A glutamate, flanked by a leucine and a serine, sits near the end of a helix in the Fic-like C-terminal domain-containing protein from Bacillota (Fic stands for filamentation induced by cAMP). That protein, or the part of it shown here, is the target, and the binder is a 124-residue nanobody.

Target sequence: MNHNLVGDIHQVTHQDAELSTVSEQILAFCTKTKSKKELAAFCGFKDLRNFTLKHINPLLESGQLEMTIPDKPKSRNQKYITVHSE

Starting nanobody: EVQLVESGGGLVQPGGSLRLSCAASGFTFSKYAMSWVRQAPGKGLEWIGRIAMNGRTRYNPSLESLVTISRDNSKNTLYLQMNSLRAEDTATYYCARANFALSLPDNDFGLDVWGQGTTVTVSS

Predicted structure:
């Protein structure tokens, strides 16, 4: 069990995790809304553009993650939240 | 080769309803999120909404009560249902394919393939 999902994410999260593992981390972390910077920091990524293209965007396309301001994707206030499957 | 072709536009009275279709070809339709976008005469593009690969929809908050997006993956077809139409809904309506895997400009919702558009005119 990972006890530091909230606190010390970079100490236990490996930067070289597989894409599916990073996706699972994002989805678990975004039970509340999170910014791109928060997501990248939690998953141990420094390159925000690459992180978005490789890890955030596929989750948006699949429908597992949503933007809070979907009509303004470039908004500086943009955040992301995990979609509950029903 | 990749094509999106909208249809179903036309003249409709205020308060009326209209369903637009978008026929997709040349790619695996079910593996892409799809969007509808419109452009009123003399105005910029306005995003209407997106439907994800799993069928989940998100809409422009200002249009959410007026529109419904659906898809039929067996027919490679995207739909836009519009209700309670107003004169301000007069526009050219485009369907578009999302593709965030390419390094697209961070604008226009990551839409890489667009249809030619179908024109809706709301007038009495």
């Amino acid at each position: 069990m990972n006890h530091n999902l909230v606190g010390d994410i970079h100490q236990v999260t490996h930067q070289d995790a597989e894409l599916s593992t990073v996706s699972e981390q994002i989805l678990a972390f975004c039970t509340k809304t999170k910014s791109k910077k928060e997501l990248a920091a939690f998953c141990g990524f420094k390159d925000l553009r690459n992180f978005t293209l490789k890890h955030i965007n596929p989750l948006l396309e699949s429908g597992q993650l949503e933007m809070t301001i979907p009509d303004k994707p470039k908004s500086r206030n943009q955040k992301y939240i995990t979609v509950h499957s029903e | 080769e990749v094509q999106l072709v909208e249809s179903g536009g036309g003249l409709v009275q205020p308060g009326g309803s209209l369903r637009l279709s978008c026929a997709a070809s040349g790619f695996t339709f079910s593996k892409y999120a799809m969007s509808w976008v419109r452009q009123a005469p003399g105005k910029g593009l306005e995003w209407i909404g997106r439907i994800a690969m799993n069928g989940r929809t998100r809409y422009n908050p200002s249009l959410e009560s007026l529109v419904t997006i659906s898809r039929d993956n067996s027919k490679n077809t995207l739909y836009l249902q519009m209700n309670s139409l107003r004169a301000e809904d007069t526009a050219t309506y485009y369907c578009a394919r999302a593709n965030f895997a390419l390094s697209l400009p961070d604008n226009d919702f990551g839409l890489d393939v667009w249809g030619q558009g179908t024109t809706v005119t709301v007038s009495s």

All structures and outcomes here come from computation, with no affinity measured. The designs form a ranked series of variants, each made from and compared with the best so far, called the baseline. Substitutions are always in the binder, whose three variable loops are CDR1, CDR2 and CDR3. Numbering runs sequentially along each chain rather than following an antibody scheme.

## Design 1: F100S

Serine replaces Phe100 in CDR3. The starting nanobody cannot be placed reliably on the target, so its contacts are unknown. F100S weakens predicted binding. The variant has no dependable placement either, but trading a large nonpolar ring for a small polar group may remove useful packing surface.

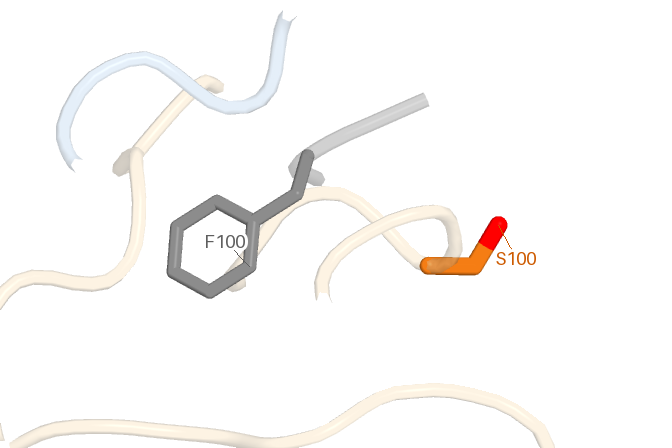
F100S, with the old binder laid onto the new pose, the old side chain gray and the new one orange; target residues, blue in close-ups, are too distant to appear. The close-ups each come from a single predicted structure, whose polar contacts are dashed; the text goes by what most predictions agree on, which may be fewer bonds.

## Design 2: F100Y

The same phenylalanine, its partners unknown, gains a hydroxyl to become tyrosine. As far as modelled binding goes, F100Y is about neutral, and Phe100 stays. The pose remains uncertain, though keeping the ring plausibly preserves what serine takes away.

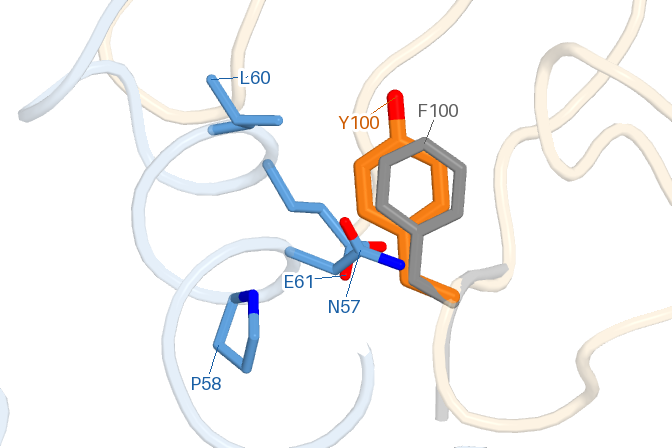
F100Y beside target Asn57, Pro58, Leu60 and Glu61, with the old binder laid onto the new pose.

## Design 3: L102I

Leu102 in CDR3, with no established contacts, becomes its isomer isoleucine. Should L102I be made, recognition of the target is expected to continue essentially unaltered. No trustworthy pose emerges, and moving the side chain's branch point seems to matter little. The baseline keeps leucine.

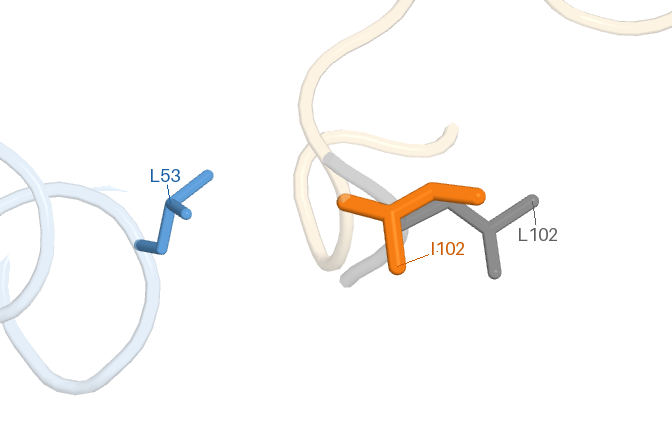
L102I beside target Leu53.

## Design 4: A98K+S103W

Two small CDR3 residues with unknown contacts, Ala98 and Ser103, become lysine and tryptophan. The variant's predicted affinity sinks below the baseline. There is no reliable structure to explain why, and the added charge cannot be separated from the added bulk.

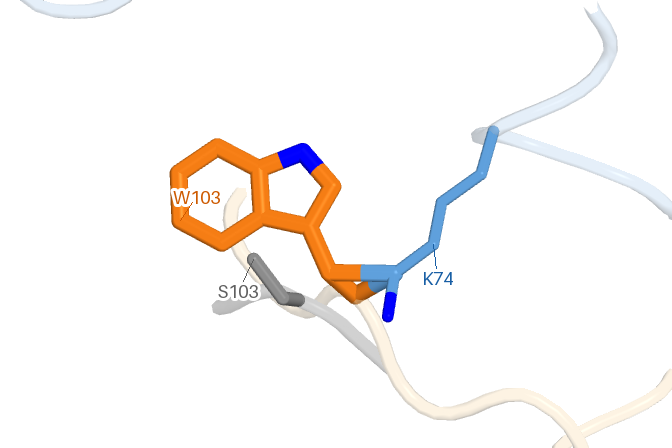
S103W near target Lys74, with the old binder laid onto the new pose.

## Design 5: A33E

Ala33 in CDR1, also without known partners, becomes glutamate. In the models, A33E appears to compromise binding. The new side chain cannot be located with confidence, so a dislike of size or negative charge here is only a guess.

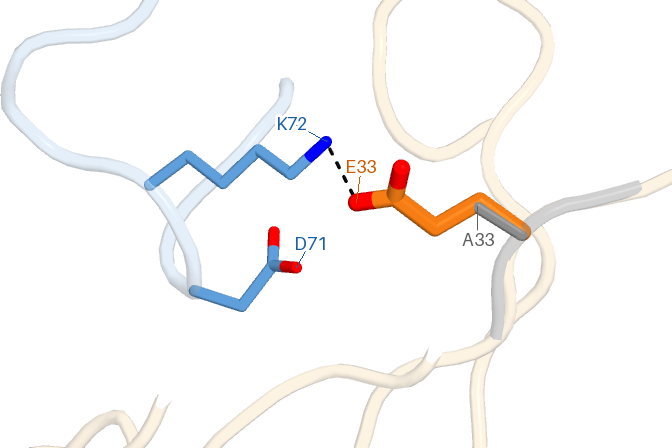
A33E near target Asp71 and Lys72, with the old binder laid onto the new pose.

## Design 6: R58L

Leucine replaces Arg58 in CDR2, whose starting contacts are unresolved. The computed outcome for binding is a decline, and the starting nanobody remains the baseline. No dependable contacts account for this, although leucine gives up arginine's charge, reach and side-chain hydrogen bonding.

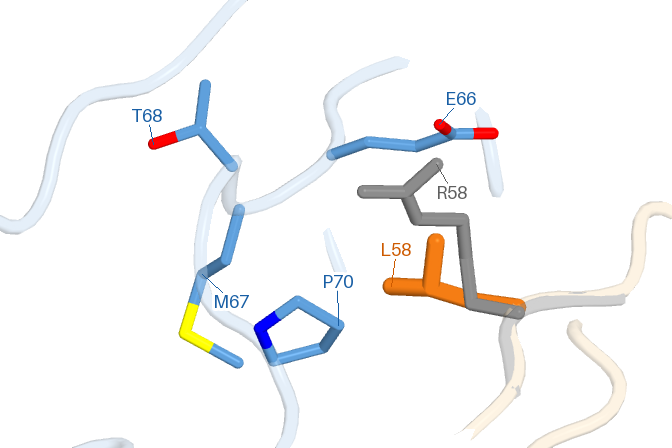
R58L with target Glu66, Met67, Thr68 and Pro70.

## Design 7: F100I

The binder's Phe100, still without assigned contacts, becomes isoleucine. F100I leaves predicted binding roughly unchanged and is not carried forward. This variant does have a credible pose, in which Ile100 rests against target Asn57, Pro58 and Glu61 and makes a backbone hydrogen bond to Glu61. Since phenylalanine, tyrosine and isoleucine rank alike and serine lower, hydrophobic bulk probably matters more than aromaticity.

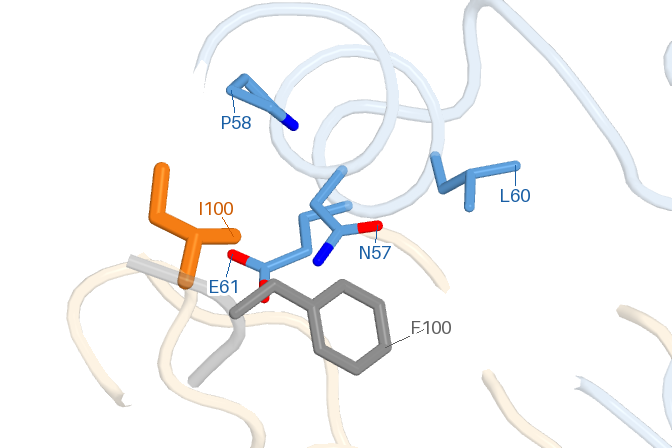
F100I with target Asn57, Pro58, Leu60 and Glu61.

## Design 8: Y32K

Tyr32 in CDR1, whose partners are unknown, becomes lysine. For predicted binding, Y32K is highly beneficial, and this design becomes the baseline. Lys32 lies against target Glu61, the glutamate near the helix end, and forms a salt bridge with it. Its flexible chain and positive tip offer a charge pairing that tyrosine cannot, which likely helps settle the nanobody into a defined position.

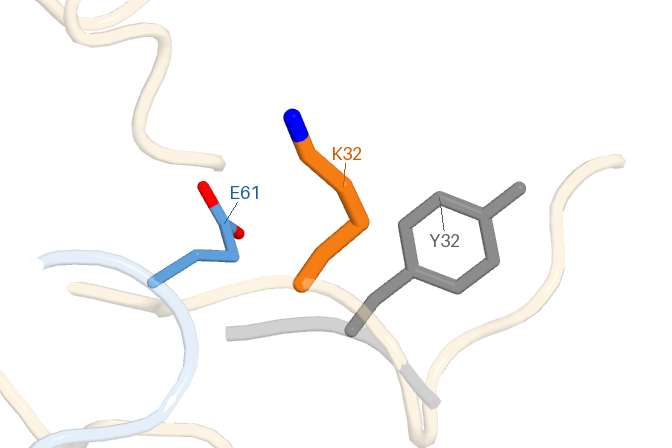
Y32K beside target Glu61.

## Design 9: A33V+N54F

Valine replaces Ala33, whose backbone hydrogen-bonds to target Glu61. Phenylalanine replaces Asn54 in CDR2, which lies against target Ser62 and Gly63 and bonds to the Ser62 backbone through both its main chain and its side chain. With A33V+N54F, recognition is expected to deteriorate sharply. The model no longer settles on a pose. Phenylalanine cannot reproduce the amide's hydrogen bond, and valine may crowd the helix, so either could be responsible.

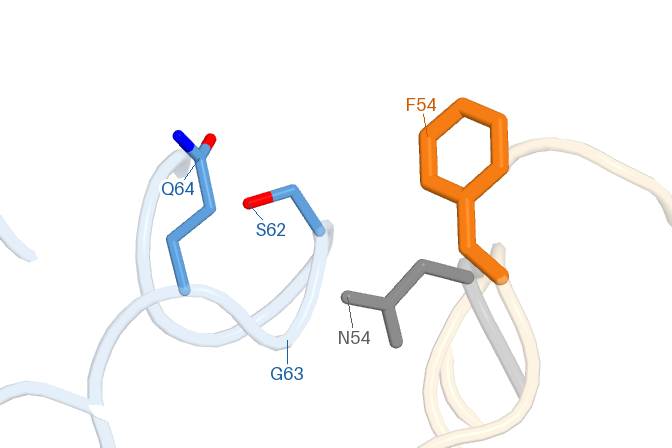
N54F laid onto the earlier design's pose, near target Ser62, Gly63 and Gln64.

## Design 10: S103L

The binder's Ser103, which only grazes target Lys74, becomes leucine. The S103L variant's computed affinity falls far below the baseline.

Leu103 meets target Pro73 and Lys74. Elsewhere, binder Asn60 reaches target Asp71, while target Lys74 gains a hydrogen bond with the binder's Leu104 backbone and a salt bridge with its Asp108. However, binder Lys32 loses its packing and salt bridge with target Glu61, and binder Arg50 loses its hydrogen bond to the backbone of target Pro70. In this version of the loop, accommodating leucine may shift the binder at the expense of a more valuable interaction.

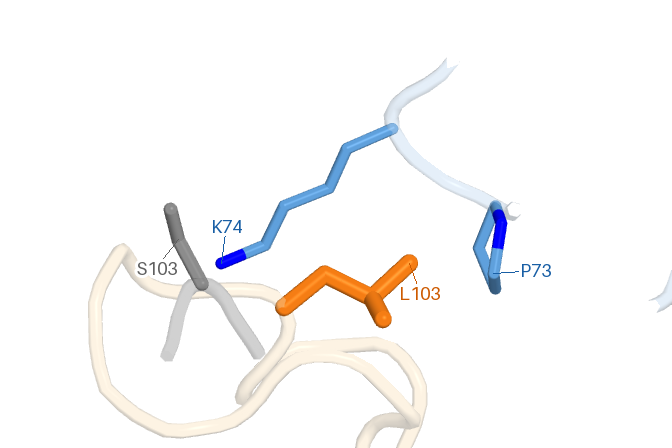
S103L with target Pro73 and Lys74.

## Design 11: A52N+N54Y

Ala52 in CDR2, which skims the target from Leu60 to Gly63, becomes asparagine. Binder Asn54, hydrogen-bonded to target Ser62, becomes tyrosine. In the predictions, A52N+N54Y appears to compromise binding severely, and no reliable placement survives. Both substitutions add bulk where the two backbones approach closely, so crowding is plausible, though neither is tested alone.

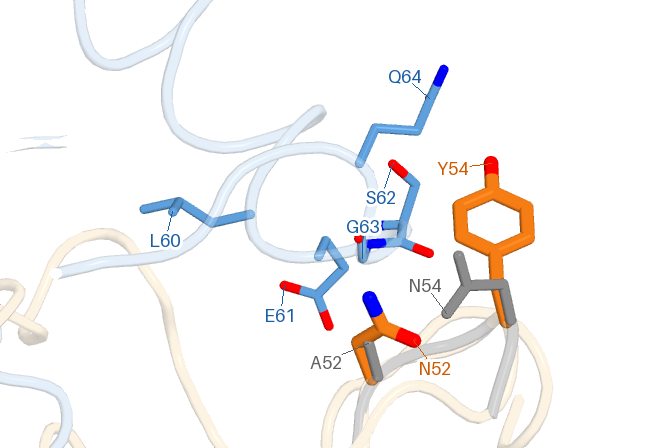
A52N+N54Y laid onto the earlier design's pose, along target Leu60 through Gln64.

## Design 12: R56Q+F100R

Glutamine replaces Arg56 in CDR2, which touches target Val83 and Glu86. Arginine replaces Phe100, which sits against target Asn57, Leu60, Glu61 and Met67. The predicted outcome is a steep decline, with the pose left uncertain. A charged group may suit the nonpolar surface of Leu60 and Met67 poorly, but R56Q could also contribute.

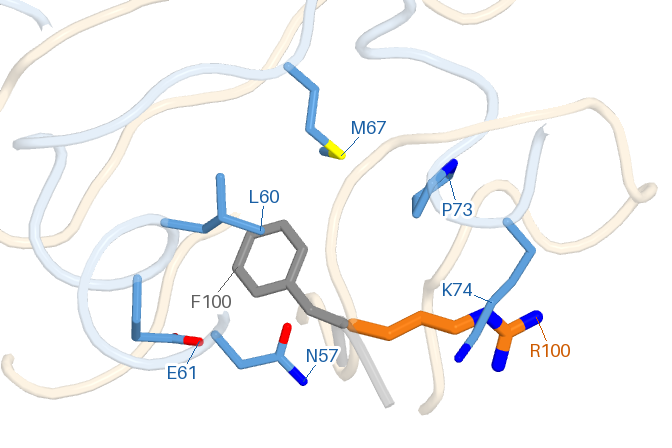
F100R laid onto the earlier design's pose, with target residues including Asn57, Leu60, Glu61 and Met67.

## Design 13: R56H

The binder's Arg56, in contact with target Val83 and Glu86, now becomes histidine. R56H strengthens modelled binding and joins Y32K in the baseline. His56 keeps the Val83 contact and touches target Glu66 instead of Glu86. A compact ring may fit this surface with less loss of freedom than a long, flexible arginine, though the contacts alone do not establish the cause.

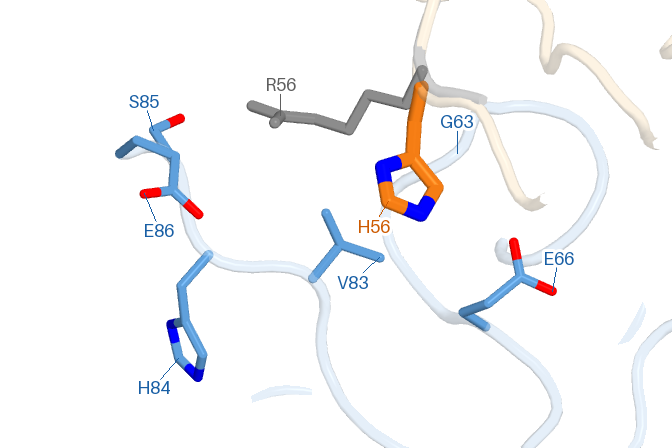
R56H with target residues including Gly63, Glu66, Val83 and Glu86.

## Design 14: S103L+P105G

In CDR3, leucine replaces Ser103, which brushes target Lys74, and glycine replaces Pro105, which has no consistent target contact. As far as predicted binding goes, S103L+P105G is beneficial, and both substitutions enter the baseline.

Leu103 lies against target Pro73 and Lys74, and the Gly105 backbone hydrogen-bonds to that lysine. Binder Ala33, Asn60 and Leu104 gain packing with target Glu61, Asp71 and Leu53, respectively. In exchange, binder Arg50 loses its bond to target Pro70, and binder Phe100 and Phe109 part from target Met67 and Asp71.

Compare design 10: this time the binder's Lys32 keeps its salt bridge. Replacing rigid proline with glycine may let the loop seat leucine without disturbing CDR1. That remains an inference, because P105G is not tested alone and His56 is now present too.

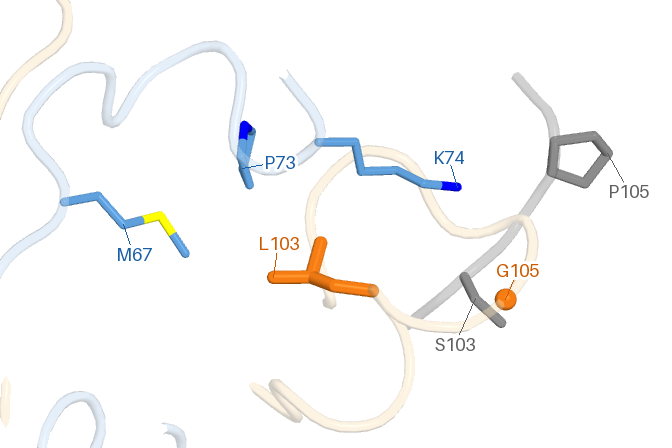
S103L+P105G with target Met67, Pro73 and Lys74.

## Design 15: L103Y

The binder's Leu103, resting on target Pro73 and Lys74, becomes tyrosine. Should L103Y be made, recognition is predicted to deteriorate greatly. Tyr103 keeps Pro73 but touches target Met67 instead of Lys74, and binder Ala33 loses its packing against target Glu61. The longer, rigid side chain may fit only by nudging the rest of the interface. Leucine stays.

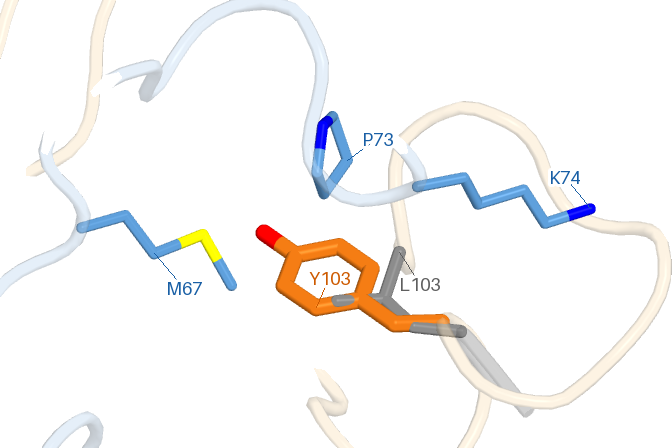
L103Y with target Met67, Pro73 and Lys74.

## Design 16: A33Y+F100K

Tyrosine replaces Ala33, which touches target Glu61 and bonds to it through its own backbone. Lysine replaces Phe100, which covers target Asn57, Leu60 and Glu61. This variant's expected affinity drops far below the baseline, and its placement becomes unreliable. Tyrosine may be too large for alanine's space, and lysine puts a charge where a nonpolar ring sits, but their effects cannot be separated.

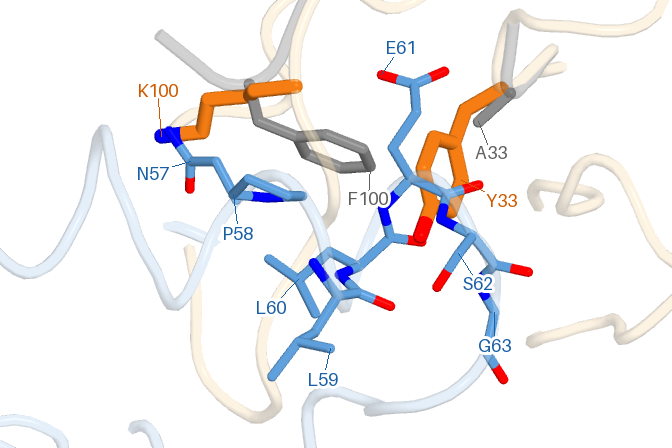
A33Y+F100K laid onto the earlier design's pose, along target Asn57 through Gly63.

## Design 17: R50K+F100G

Arg50 in CDR2, in marginal contact with target Met67, becomes lysine, while Phe100, against target Asn57, Leu60 and Glu61, becomes glycine. In the calculations, R50K+F100G appears to compromise binding heavily. Lys50 hydrogen-bonds to the backbone of target Leu60, and the Gly100 backbone bonds to target Asn57. These polar contacts probably fail to repay the lost ring's packing, although R50K may carry its own cost.

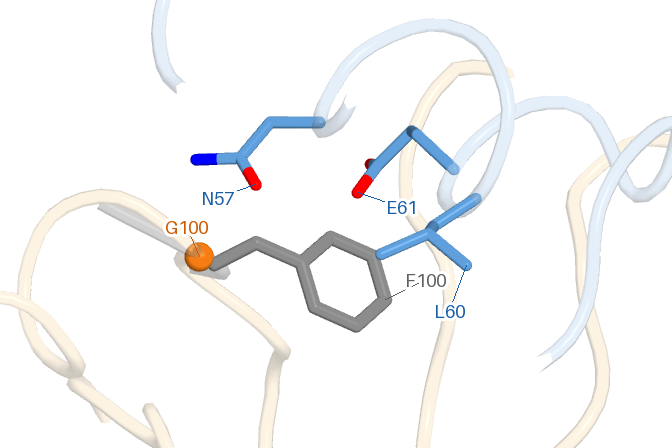
F100G with target Asn57, Leu60 and Glu61.

## The final design and the target's preferences

The best of the series is design 14, which carries Y32K+R56H+S103L+P105G. Its predicted binding is far better than the starting nanobody's, and its interface is modelled with confidence.

Final sequence: EVQLVESGGGLVQPGGSLRLSCAASGFTFSKKAMSWVRQAPGKGLEWIGRIAMNGHTRYNPSLESLVTISRDNSKNTLYLQMNSLRAEDTATYYCARANFALLLGDNDFGLDVWGQGTTVTVSS

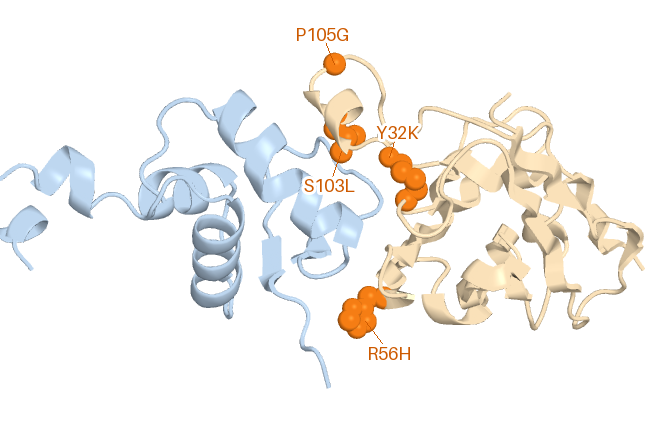
The final complex, with the target pale blue, the binder pale orange and the side chains that differ from the start as orange spheres.

The predictions favor a binder organized around target Glu61. Binder Lys32 supplies the opposite charge, Ala33 and Met53 hydrogen-bond to it through their backbones, and Asn54 bonds to the backbone of neighboring target Ser62 and Gly63. Small residues at binder positions 33 and 52 and an amide at 54 seem to suit this close approach, though much of that evidence comes from paired substitutions. Binder position 100 favors a sizeable hydrophobic side chain against target Asn57, Leu60 and Glu61.

Beyond that center, the favored binder places a compact histidine at 56 against target Val83. It keeps Arg58, whose salt bridge with target Glu66 and hydrogen bond to the backbone of target Met67 may explain the cost of R58L. Framework Trp47 covers target Pro70 and Asp71, with binder Asn60 also touching the latter. In CDR3, leucine at 103 together with glycine at 105 engages target Pro73 and Lys74, while binder Leu104 meets target Arg49 and Leu53.

The predictions disfavor designs with larger residues at binder positions 33, 52 or 54, tiny or charged ones at 100, or aromatic ones at 103. They also disfavor leucine at 103 when it is introduced alone, a case in which new contacts at the edge do not appear to make up for losing the salt bridge to target Glu61.